# Designing a minibinder against a YkgJ family protein

Our target is a YkgJ family cysteine cluster protein from Eubacteriales.

Here is its sequence: MLSKLLSHETCAKCRVCCGFVDDDKWEIPIFAGTDERAAAESIAPVRDIPGTESCVFDMKFNGGEIIMCPAAGEHGCTLGEKRPFDCHIWPFRVNSLEGMLVITLSPVCPSVISRPLSEILDFVNSDGFAQRLFDHAEEFPETIKPYETGYPILAIRKKAAL

And here is the minibinder we start from: VSIYEKQLEEYRETKLKEMSKTSSDRKKFILNNKISFMKQLAELVLTKGDDTLKEPFDLMYRNFEKEQKKKQ

Here is the predicted structure of the unmutated complex.
């Protein structure tokens, strides 16, 4: 759980992770599987991820405006604990690079970015956090996004190879 | 370390010049944060010898150089 790094009150005031511009649309949270999909559908229209049960909110970008996630409320995410795994682990993501899975840190979150990298790395390597992220990504491969150049790489899972 | 810092500063300057007059403070914030973390990672690996971070550093830097060559 991210509570060691981020407070609910700080995130509710900040809401940076809930706002997207056209350049950020690849970072939109994925509602993985039928349970998360149902939560998203209770809030707003969704767009399918082909070949899966997963979806994203159908956000309409115009190239310049910040578009807020439909679940973003004045006092935090209106989905609360029902928010998708992607939002429980933000600003961390699992990306693919050179046939490997990597955990990366989004440079968008002001609260996490302001911390020393050593503190962030200690968190990632504690309490099975990295394992949970990699396991979820393998269960829901559609949540794995291509690596974005410049995002810090904090952990690597190599495929079993011989 | 100093050669990586030079590359990162040249990258920062290039990206700032590519930003349109309509670029948001958000894009500048993101760029500066990327550069800050890349410098921190380079310091830990190259100056302080943190072996556990060497593979992530090499992977990230290899991608960075690859993407720079595509823009030439």
């Amino acid at each position: 759980m991210l509570s060691k790094l981020l407070s609910h009150e700080t995130c509710a005031k900040c809401r940076v992770c809930c706002g997207f511009v056209d350049d950020d649309k690849w970072e939109i949270p994925i509602f993985a599987g039928t349970d998360e999909r149902a939560a998203a559908e209770s809030i707003a229209p969704v767009r399918d991820i082909p070949g899966t049960e997963s979806c994203v909110f159908d956000m309409k970008f115009n190239g310049g405006e910040i578009i807020m996630c439909p679940a973003a409320g004045e006092h935090g995410c209106t989905l609360g604990e029902k928010r998708p795994f992607d939002c429980h682990i933000w600003p961390f993501r699992v990306n693919s690079l050179e046939g490997m899975l990597v955990i990366t840190l989004s440079p968008v979150c002001p609260s996490v970015i302001s911390r020393p990298l050593s503190e962030i790395l200690d968190f990632v390597n504690s309490d099975g956090f990295a394992q949970r992220l990699f396991d979820h990504a393998e269960e829901f491969p559609e949540t794995i996004k291509p690596y974005e150049t410049g995002y810090p790489i904090l952990a690597i899972r190599k495929k079993a190879a011989l | 370390v100093s050669i990586y810092e030079k590359q990162l500063e040249e990258y920062r300057e290039t990206k700032l010049k590519e930003m349109s007059k309509t670029s948001s403070d958000r894009k500048k914030f993101i760029l500066n944060n990327k550069i800050s973390f890349m410098k921190q990672l380079a310091e830990l690996v190259l100056t302080k010898g943190d072996d556990t971070l060497k593979e992530p550093f090499d992977l990230m830097y290899r991608n960075f150089e690859k993407e720079q060559k595509k823009k030439q």

Every structure and binding change here is computed, not measured, and reflects how a structure prediction model rates each variant's interface.

## Salt bridges and nearby nonpolar contacts

Our first candidate carries two mutations in the binder's third helix, Pro56 to Trp and Arg62 to His. The proline lies against target Ile153 and Ile156, and the arginine forms a salt bridge with target Glu98.

Predicted affinity is about the same, so the starting design remains our best so far, the incumbent. The tryptophan reaches target Asn125, Leu154, Ala155 and Ile156, but the histidine only grazes Glu98, and binder Glu55 and Leu59 lose touch with target Ile156. Gains and losses may be cancelling.

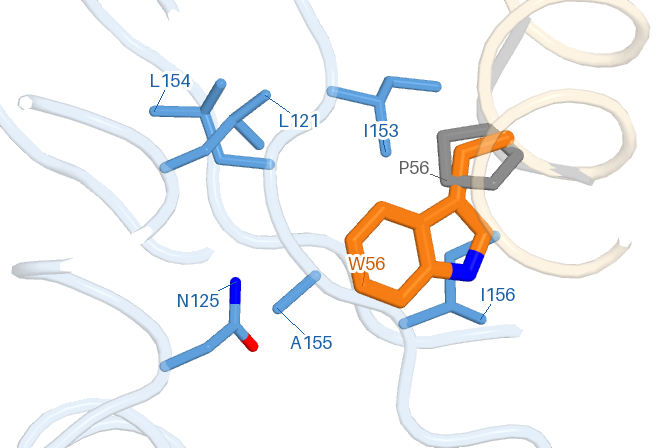
Pro56 to Trp near target Ile153, Leu154 and Ile156, with the old side chain in gray, the new one in orange and target residues in blue. The close-ups each come from a single predicted structure, whose polar contacts are dashed; the text follows the consensus of the predictions, so the two can differ.

Next, take Arg26 to Ser with Leu53 to Lys. Arg26, in the binder's second helix, hydrogen bonds to the backbone of target Gly19 and pairs with target Asp24. Leu53, in the third, touches target Leu121.

The modelled interface holds level, and we keep the incumbent. Serine finds no lasting partner, and binder Lys27 loses its salt bridge to target Asp23, so these polar links seem to contribute little. The new lysine still meets Leu121, presumably through its hydrocarbon stem.

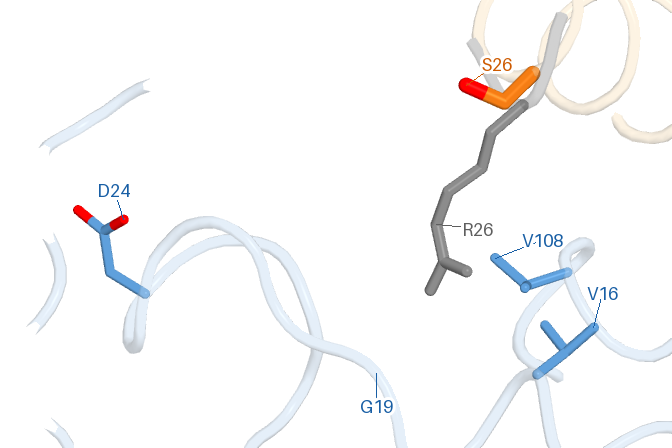
Arg26 to Ser, with target Gly19 and Asp24.

Now consider Ile30 to Tyr, in the second helix, where the isoleucine rests on Val108 in a target loop. By the model, this candidate is about as likely to bind as the incumbent, which stays. Tyrosine meets the same valine, and binder Phe29 picks up target Ile113. The ring fits, but finds no new partner of its own.

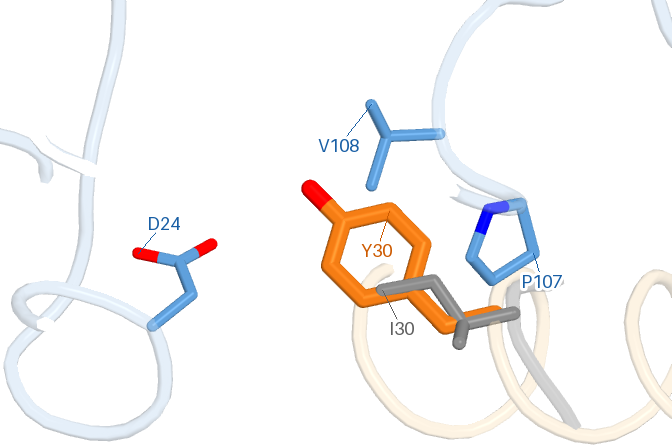
Ile30 to Tyr, beside target Pro107 and Val108.

What about Arg26 to Thr, alone? Again we replace the arginine that links to target Gly19 and Asp24. Predicted affinity hardly moves, and we leave the mutation behind. Threonine makes no consistent contact with the target, which supports the idea that these links are dispensable, perhaps because water competes well for them.

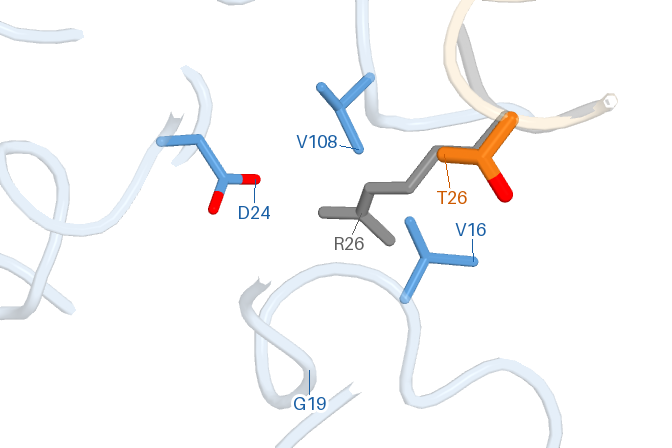
Arg26 to Thr, with target Gly19 and Asp24.

Over in the third helix, Arg62 to Met removes the charge that pairs with target Glu98. The modelled interaction is about as strong as before, and the incumbent stands. Methionine lies against the glutamate, while binder Lys66 takes over the salt bridge, possibly covering for the missing arginine.

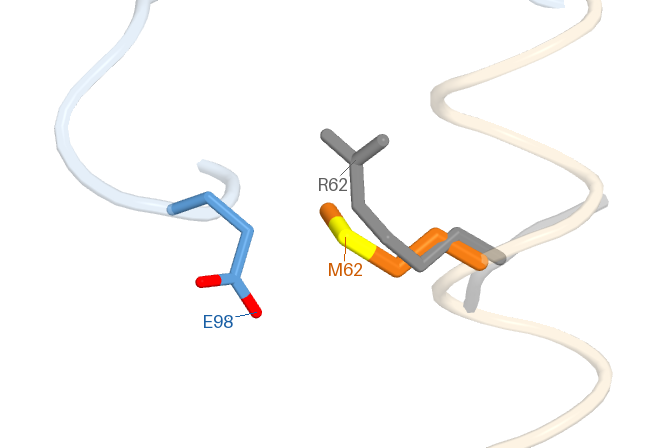
Arg62 to Met, next to target Glu98.

## The second helix and the surface from target Pro107 to Leu117

Here we replace two aromatic rings, with Phe29 to Leu and Phe37 to Ile. The first touches target Pro110. The second sits among target Leu105, Ile113, Leu117, Ile120 and Pro152.

The candidate is predicted to bind about as tightly, and neither mutation goes forward. Leu29 has no stable contact, and Ile37 retains only target Ile113 and Pro152. You might expect a cost for so much lost packing, and the contacts don't explain why none appears.

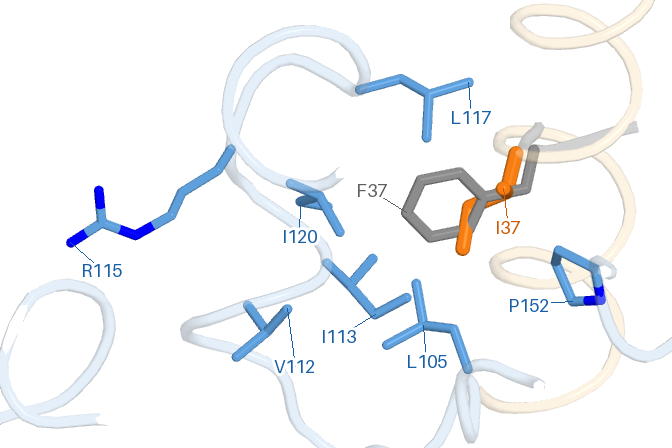
Phe37 to Ile, among target Leu105, Ile113, Leu117, Ile120 and Pro152.

Suppose we combine Phe37 to His, in that same nonpolar patch, with Glu55 to Val. This third-helix glutamate touches target Ile156 and forms a salt bridge with target Lys158.

We see no real change in predicted affinity, and keep the incumbent. Histidine contacts target Leu105, Ile113, Leu117 and Pro152, probably because its flat ring can stand in for phenylalanine. Valine only brushes Ile156 and cannot pair with Lys158, so that salt bridge also looks optional.

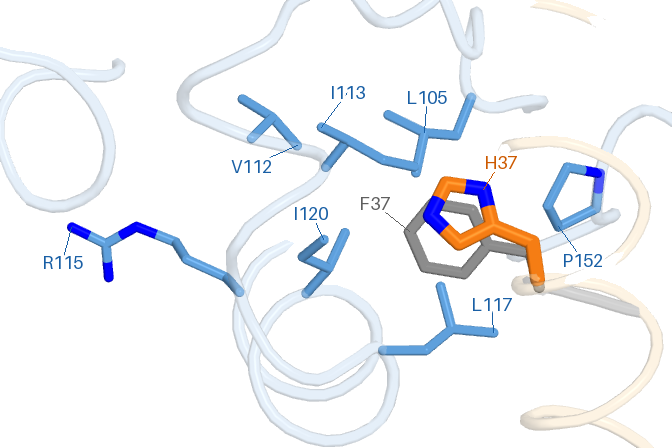
Phe37 to His, among target Leu105, Ile113, Leu117 and Pro152.

Now we take Phe29 to Leu by itself, removing the ring that meets target Pro110. The modelled interface neither improves nor deteriorates appreciably, so phenylalanine stays. Leucine makes just a glancing contact with target Val108, which suggests that the ring against the proline carries little of the load.

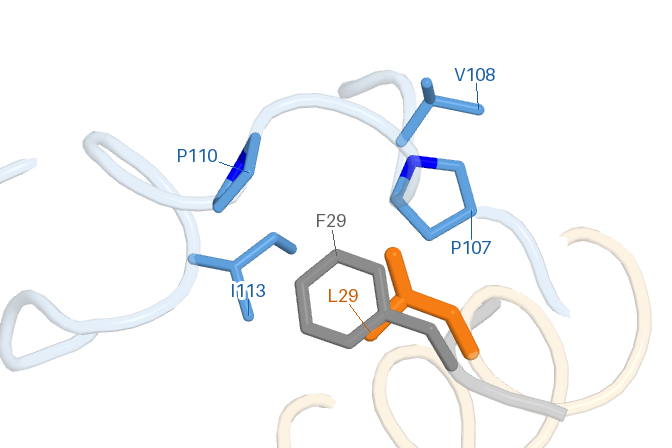
Phe29 to Leu, near target Val108 and Pro110.

This candidate pairs Ile30 to Val with Leu44 to His, both in the second helix. The isoleucine touches target Val108, and the leucine target Leu117.

Predicted binding is much the same, and the incumbent remains. Valine meets both Pro107 and Val108 on the target, and histidine still lies against Leu117. Each position keeps its partner, which may be why so little changes.

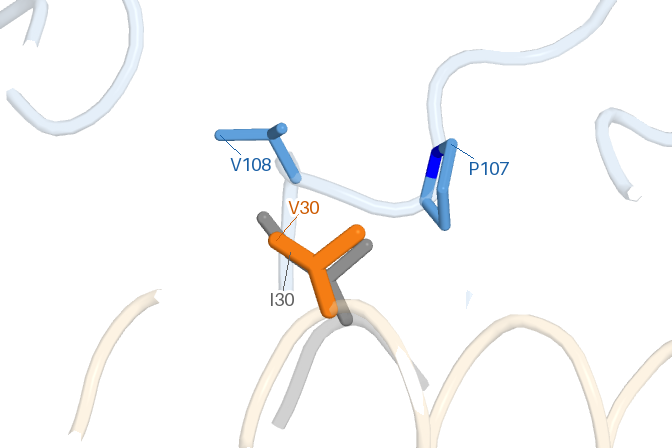
Ile30 to Val, beside target Pro107 and Val108.

Then comes Asn33 to Trp. This second-helix asparagine hydrogen bonds to the backbone of target Pro107, and nestles against that proline and target Ile113.

The candidate is predicted to bind more weakly, so we keep asparagine. Tryptophan touches the same residues, but the hydrogen bond is gone and the binder shifts on the target. Binder Phe29, Lys34 and Leu59 lose contact with target Pro110, Pro107 and Glu98, respectively. The site probably suits a compact hydrogen bond donor, though we can't separate the lost bond from the added bulk.

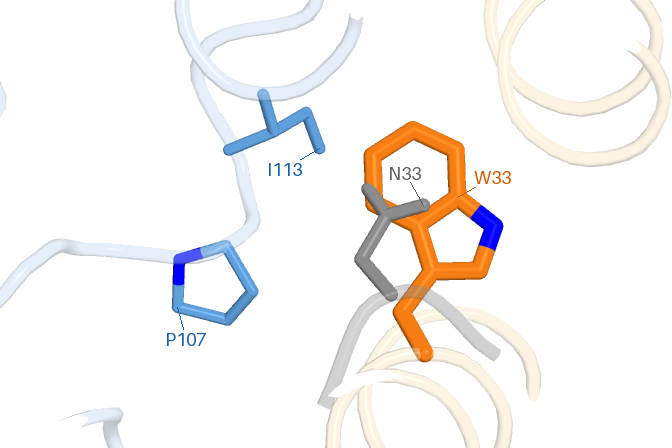
Asn33 to Trp, against target Pro107 and Ile113.

Two turns along the helix, we try Leu41 to Trp, where the leucine touches target Leu117. Predicted affinity stays about level, and the mutation is not kept. Tryptophan holds on to Leu117 and extends to target Leu121, Ile153 and Leu154. There seems to be room here, but notice that touching more of the target need not strengthen the modelled interaction.

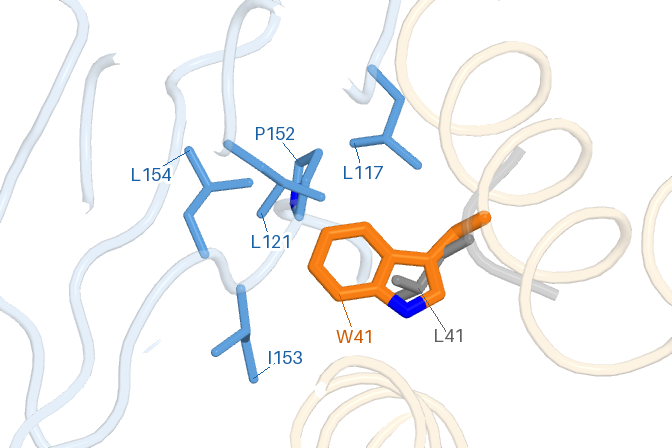
Leu41 to Trp, with target Leu117, Leu121, Ile153 and Leu154.

Next door is Gln40 to Trp. The glutamine lies against target Leu117 and hydrogen bonds to its backbone. The model finds binding about equally likely, so the incumbent carries on. Tryptophan keeps the contact and gives up the bond. Perhaps its broad nonpolar face compensates, or perhaps this particular bond is worth little.

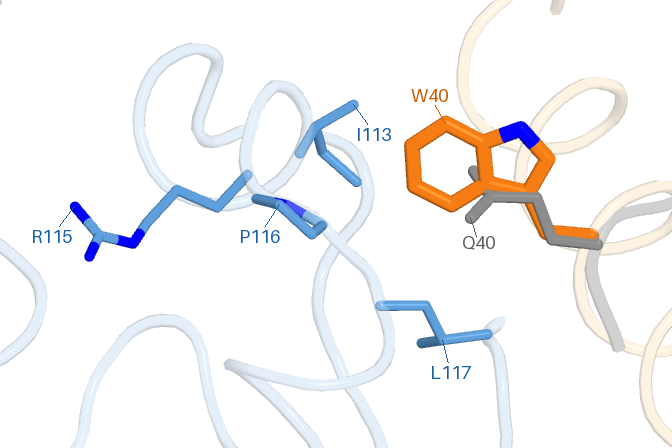
Gln40 to Trp, near target Pro116 and Leu117.

## The target stretch from Tyr147 to Ile156

Let's reverse a charge in the second helix, with Lys34 to Glu. The lysine touches target Pro107, Gly150 and Tyr151, and hydrogen bonds to the backbone of target Thr149.

The modelled interface improves, and this candidate becomes the incumbent. Yet glutamate touches only Gly150. Binder Lys27 also loses its salt bridge to target Asp23, and binder Asn33 its close fit against target Pro107. So the contacts don't explain the gain. One possibility is that the local electrostatics favor a negative charge; another is that tucking lysine against this loop costs more in lost hydration than its hydrogen bond repays.

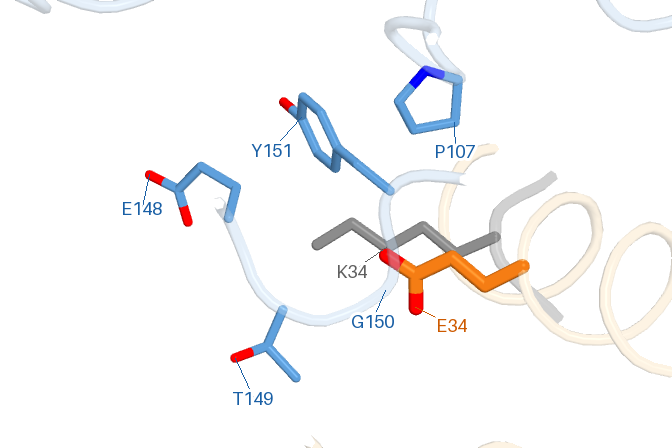
Lys34 to Glu, with target Pro107, Thr149, Gly150 and Tyr151.

With Glu34 in the binder, we try Met60 to Gln. This third-helix methionine rests on target Pro152 and Ile153.

Predicted affinity is essentially unchanged, and methionine stays. Glutamine keeps both partners and adds a hydrogen bond to the Ile153 backbone, while binder Leu53 loses target Leu121. The new bond may only repay the cost of taking an amide out of water.

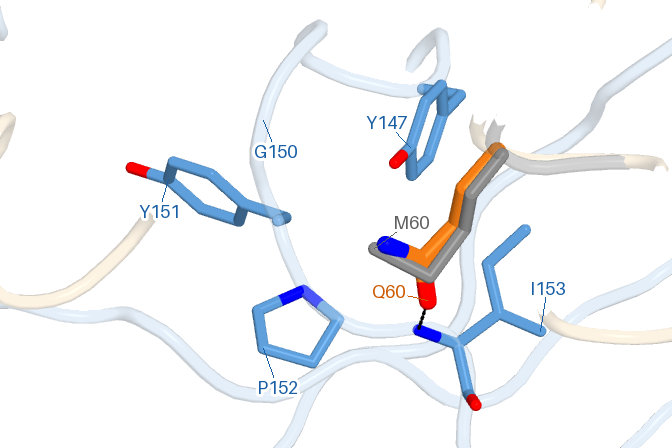
Met60 to Gln, beside target Pro152 and Ile153.

Now we combine Ile30 to Val with Pro56 to Met. In the incumbent, the isoleucine contacts target Pro107 and Val108, and the proline contacts target Ile153 and Ile156.

Predicted affinity is higher, and both mutations join Glu34 in a new incumbent. Valine keeps the same partners. Methionine keeps the proline's and adds target Leu121 and Leu154, as binder Leu53 lets go of Leu121. A flexible nonpolar chain plausibly fits this patch well, and replacing proline may steady the third helix. Still, neither mutation is tested alone, so the credit belongs to the pair.

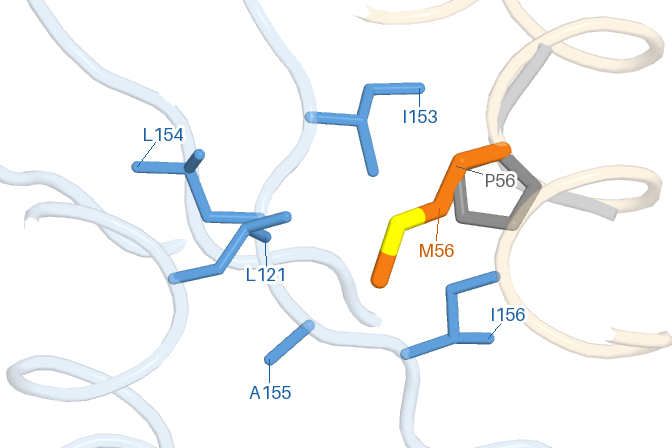
Pro56 to Met, among target Leu121, Ile153, Leu154 and Ile156.

Further along the third helix is Asn63 to Asp. The asparagine touches target Tyr147 and Thr149, and hydrogen bonds to the threonine. The modelled interaction is of similar strength, and we retain asparagine. Aspartate preserves both contacts and the bond, probably because it has nearly the same shape and can also accept a hydrogen bond.

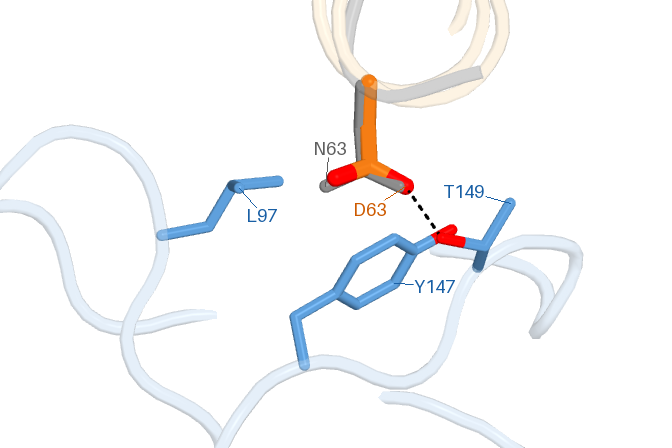
Asn63 to Asp, with target Leu97, Tyr147 and Thr149.

What happens with Glu34 to Lys, now that the binder carries Val30 and Met56? The glutamate's only contact is target Gly150.

Predicted affinity is far lower, and the incumbent keeps its place. Lysine again touches target Pro107, Gly150 and Tyr151 and bonds to the Thr149 backbone, while binder Met60 loses target Pro152. Glutamate thus comes out ahead in both backgrounds despite touching less, which suggests an effect of charge or hydration.

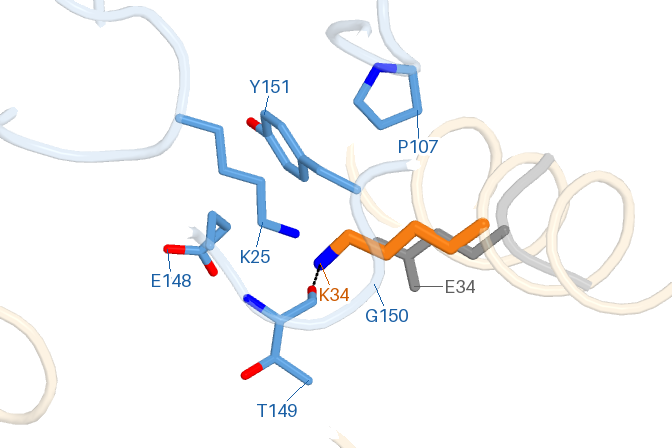
Glu34 to Lys, with target Lys25, Pro107, Glu148, Thr149 and Gly150.

Now put Glu34 to Lys together with Asn63 to Asp. We are replacing the glutamate beside target Gly150 and the asparagine against target Tyr147 and Thr149.

The modelled interface deteriorates sharply, and neither mutation is kept. Lysine makes the same loop contacts as before, and binder Met60 again loses target Pro152. Aspartate touches target Leu97 and Tyr147 and keeps the bond to Thr149. Binder Arg26 and Lys27 regain salt bridges to target Asp24 and Asp23, without rescuing the candidate. Given what each mutation does alone, lysine is the likely cause.

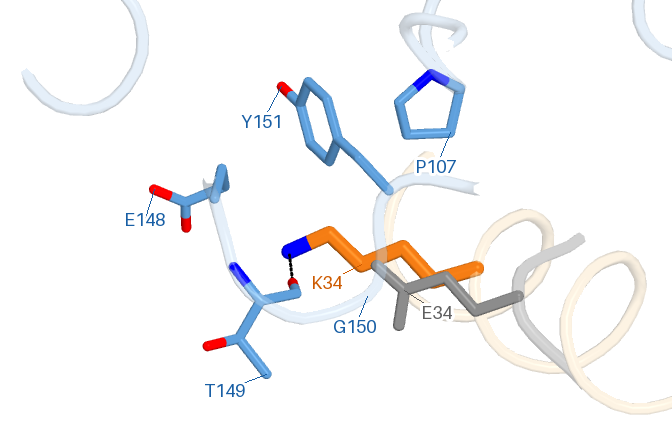
Glu34 to Lys, near target Pro107, Thr149, Gly150 and Tyr151.

## The whole interface

Our best design overall carries Ile30 to Val, Lys34 to Glu and Pro56 to Met. It is predicted to bind far more tightly than the starting design, and the model is confident in its interface.

Here is its sequence: VSIYEKQLEEYRETKLKEMSKTSSDRKKFVLNNEISFMKQLAELVLTKGDDTLKEMFDLMYRNFEKEQKKKQ

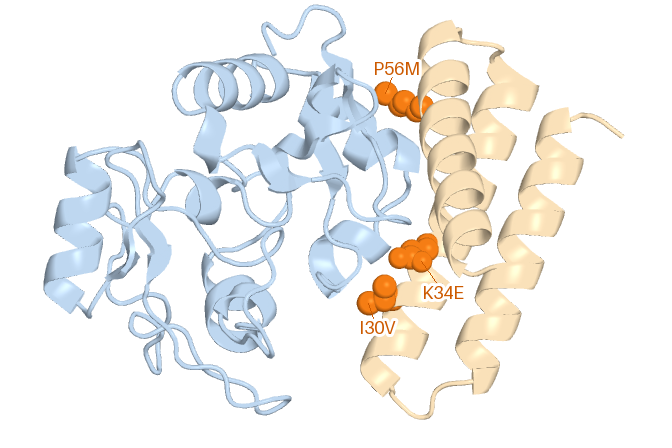
The final complex, with the target in pale blue, the binder in pale orange and the side chains that differ from the start as orange spheres.

So what does this target want from a binder? The predictions favor two helices presenting a largely nonpolar face. On the second helix, binder Val30 meets target Pro107 and Val108, while binder Phe37, Leu41 and Leu44 gather around target Leu117. On the third, binder Met56, Leu59 and Met60 cover the surface around target Ile153. Valine at 30 and methionine at 56 are favored as a pair, while position 37 tolerates a smaller ring or a branched side chain.

Among the binder's polar positions, the predictions favor glutamate at 34, the clearest preference we see, and a compact asparagine at 33 that bonds to the backbone of target Pro107. Position 63 accepts asparagine or aspartate as a partner for target Thr149. The salt bridges from binder positions 26, 55 and 62 appear replaceable, and extra aromatic bulk at 30, 40 or 41 brings no predicted gain. What to avoid, by the model, is tryptophan at 33 and, above all, lysine at 34, however well connected it looks.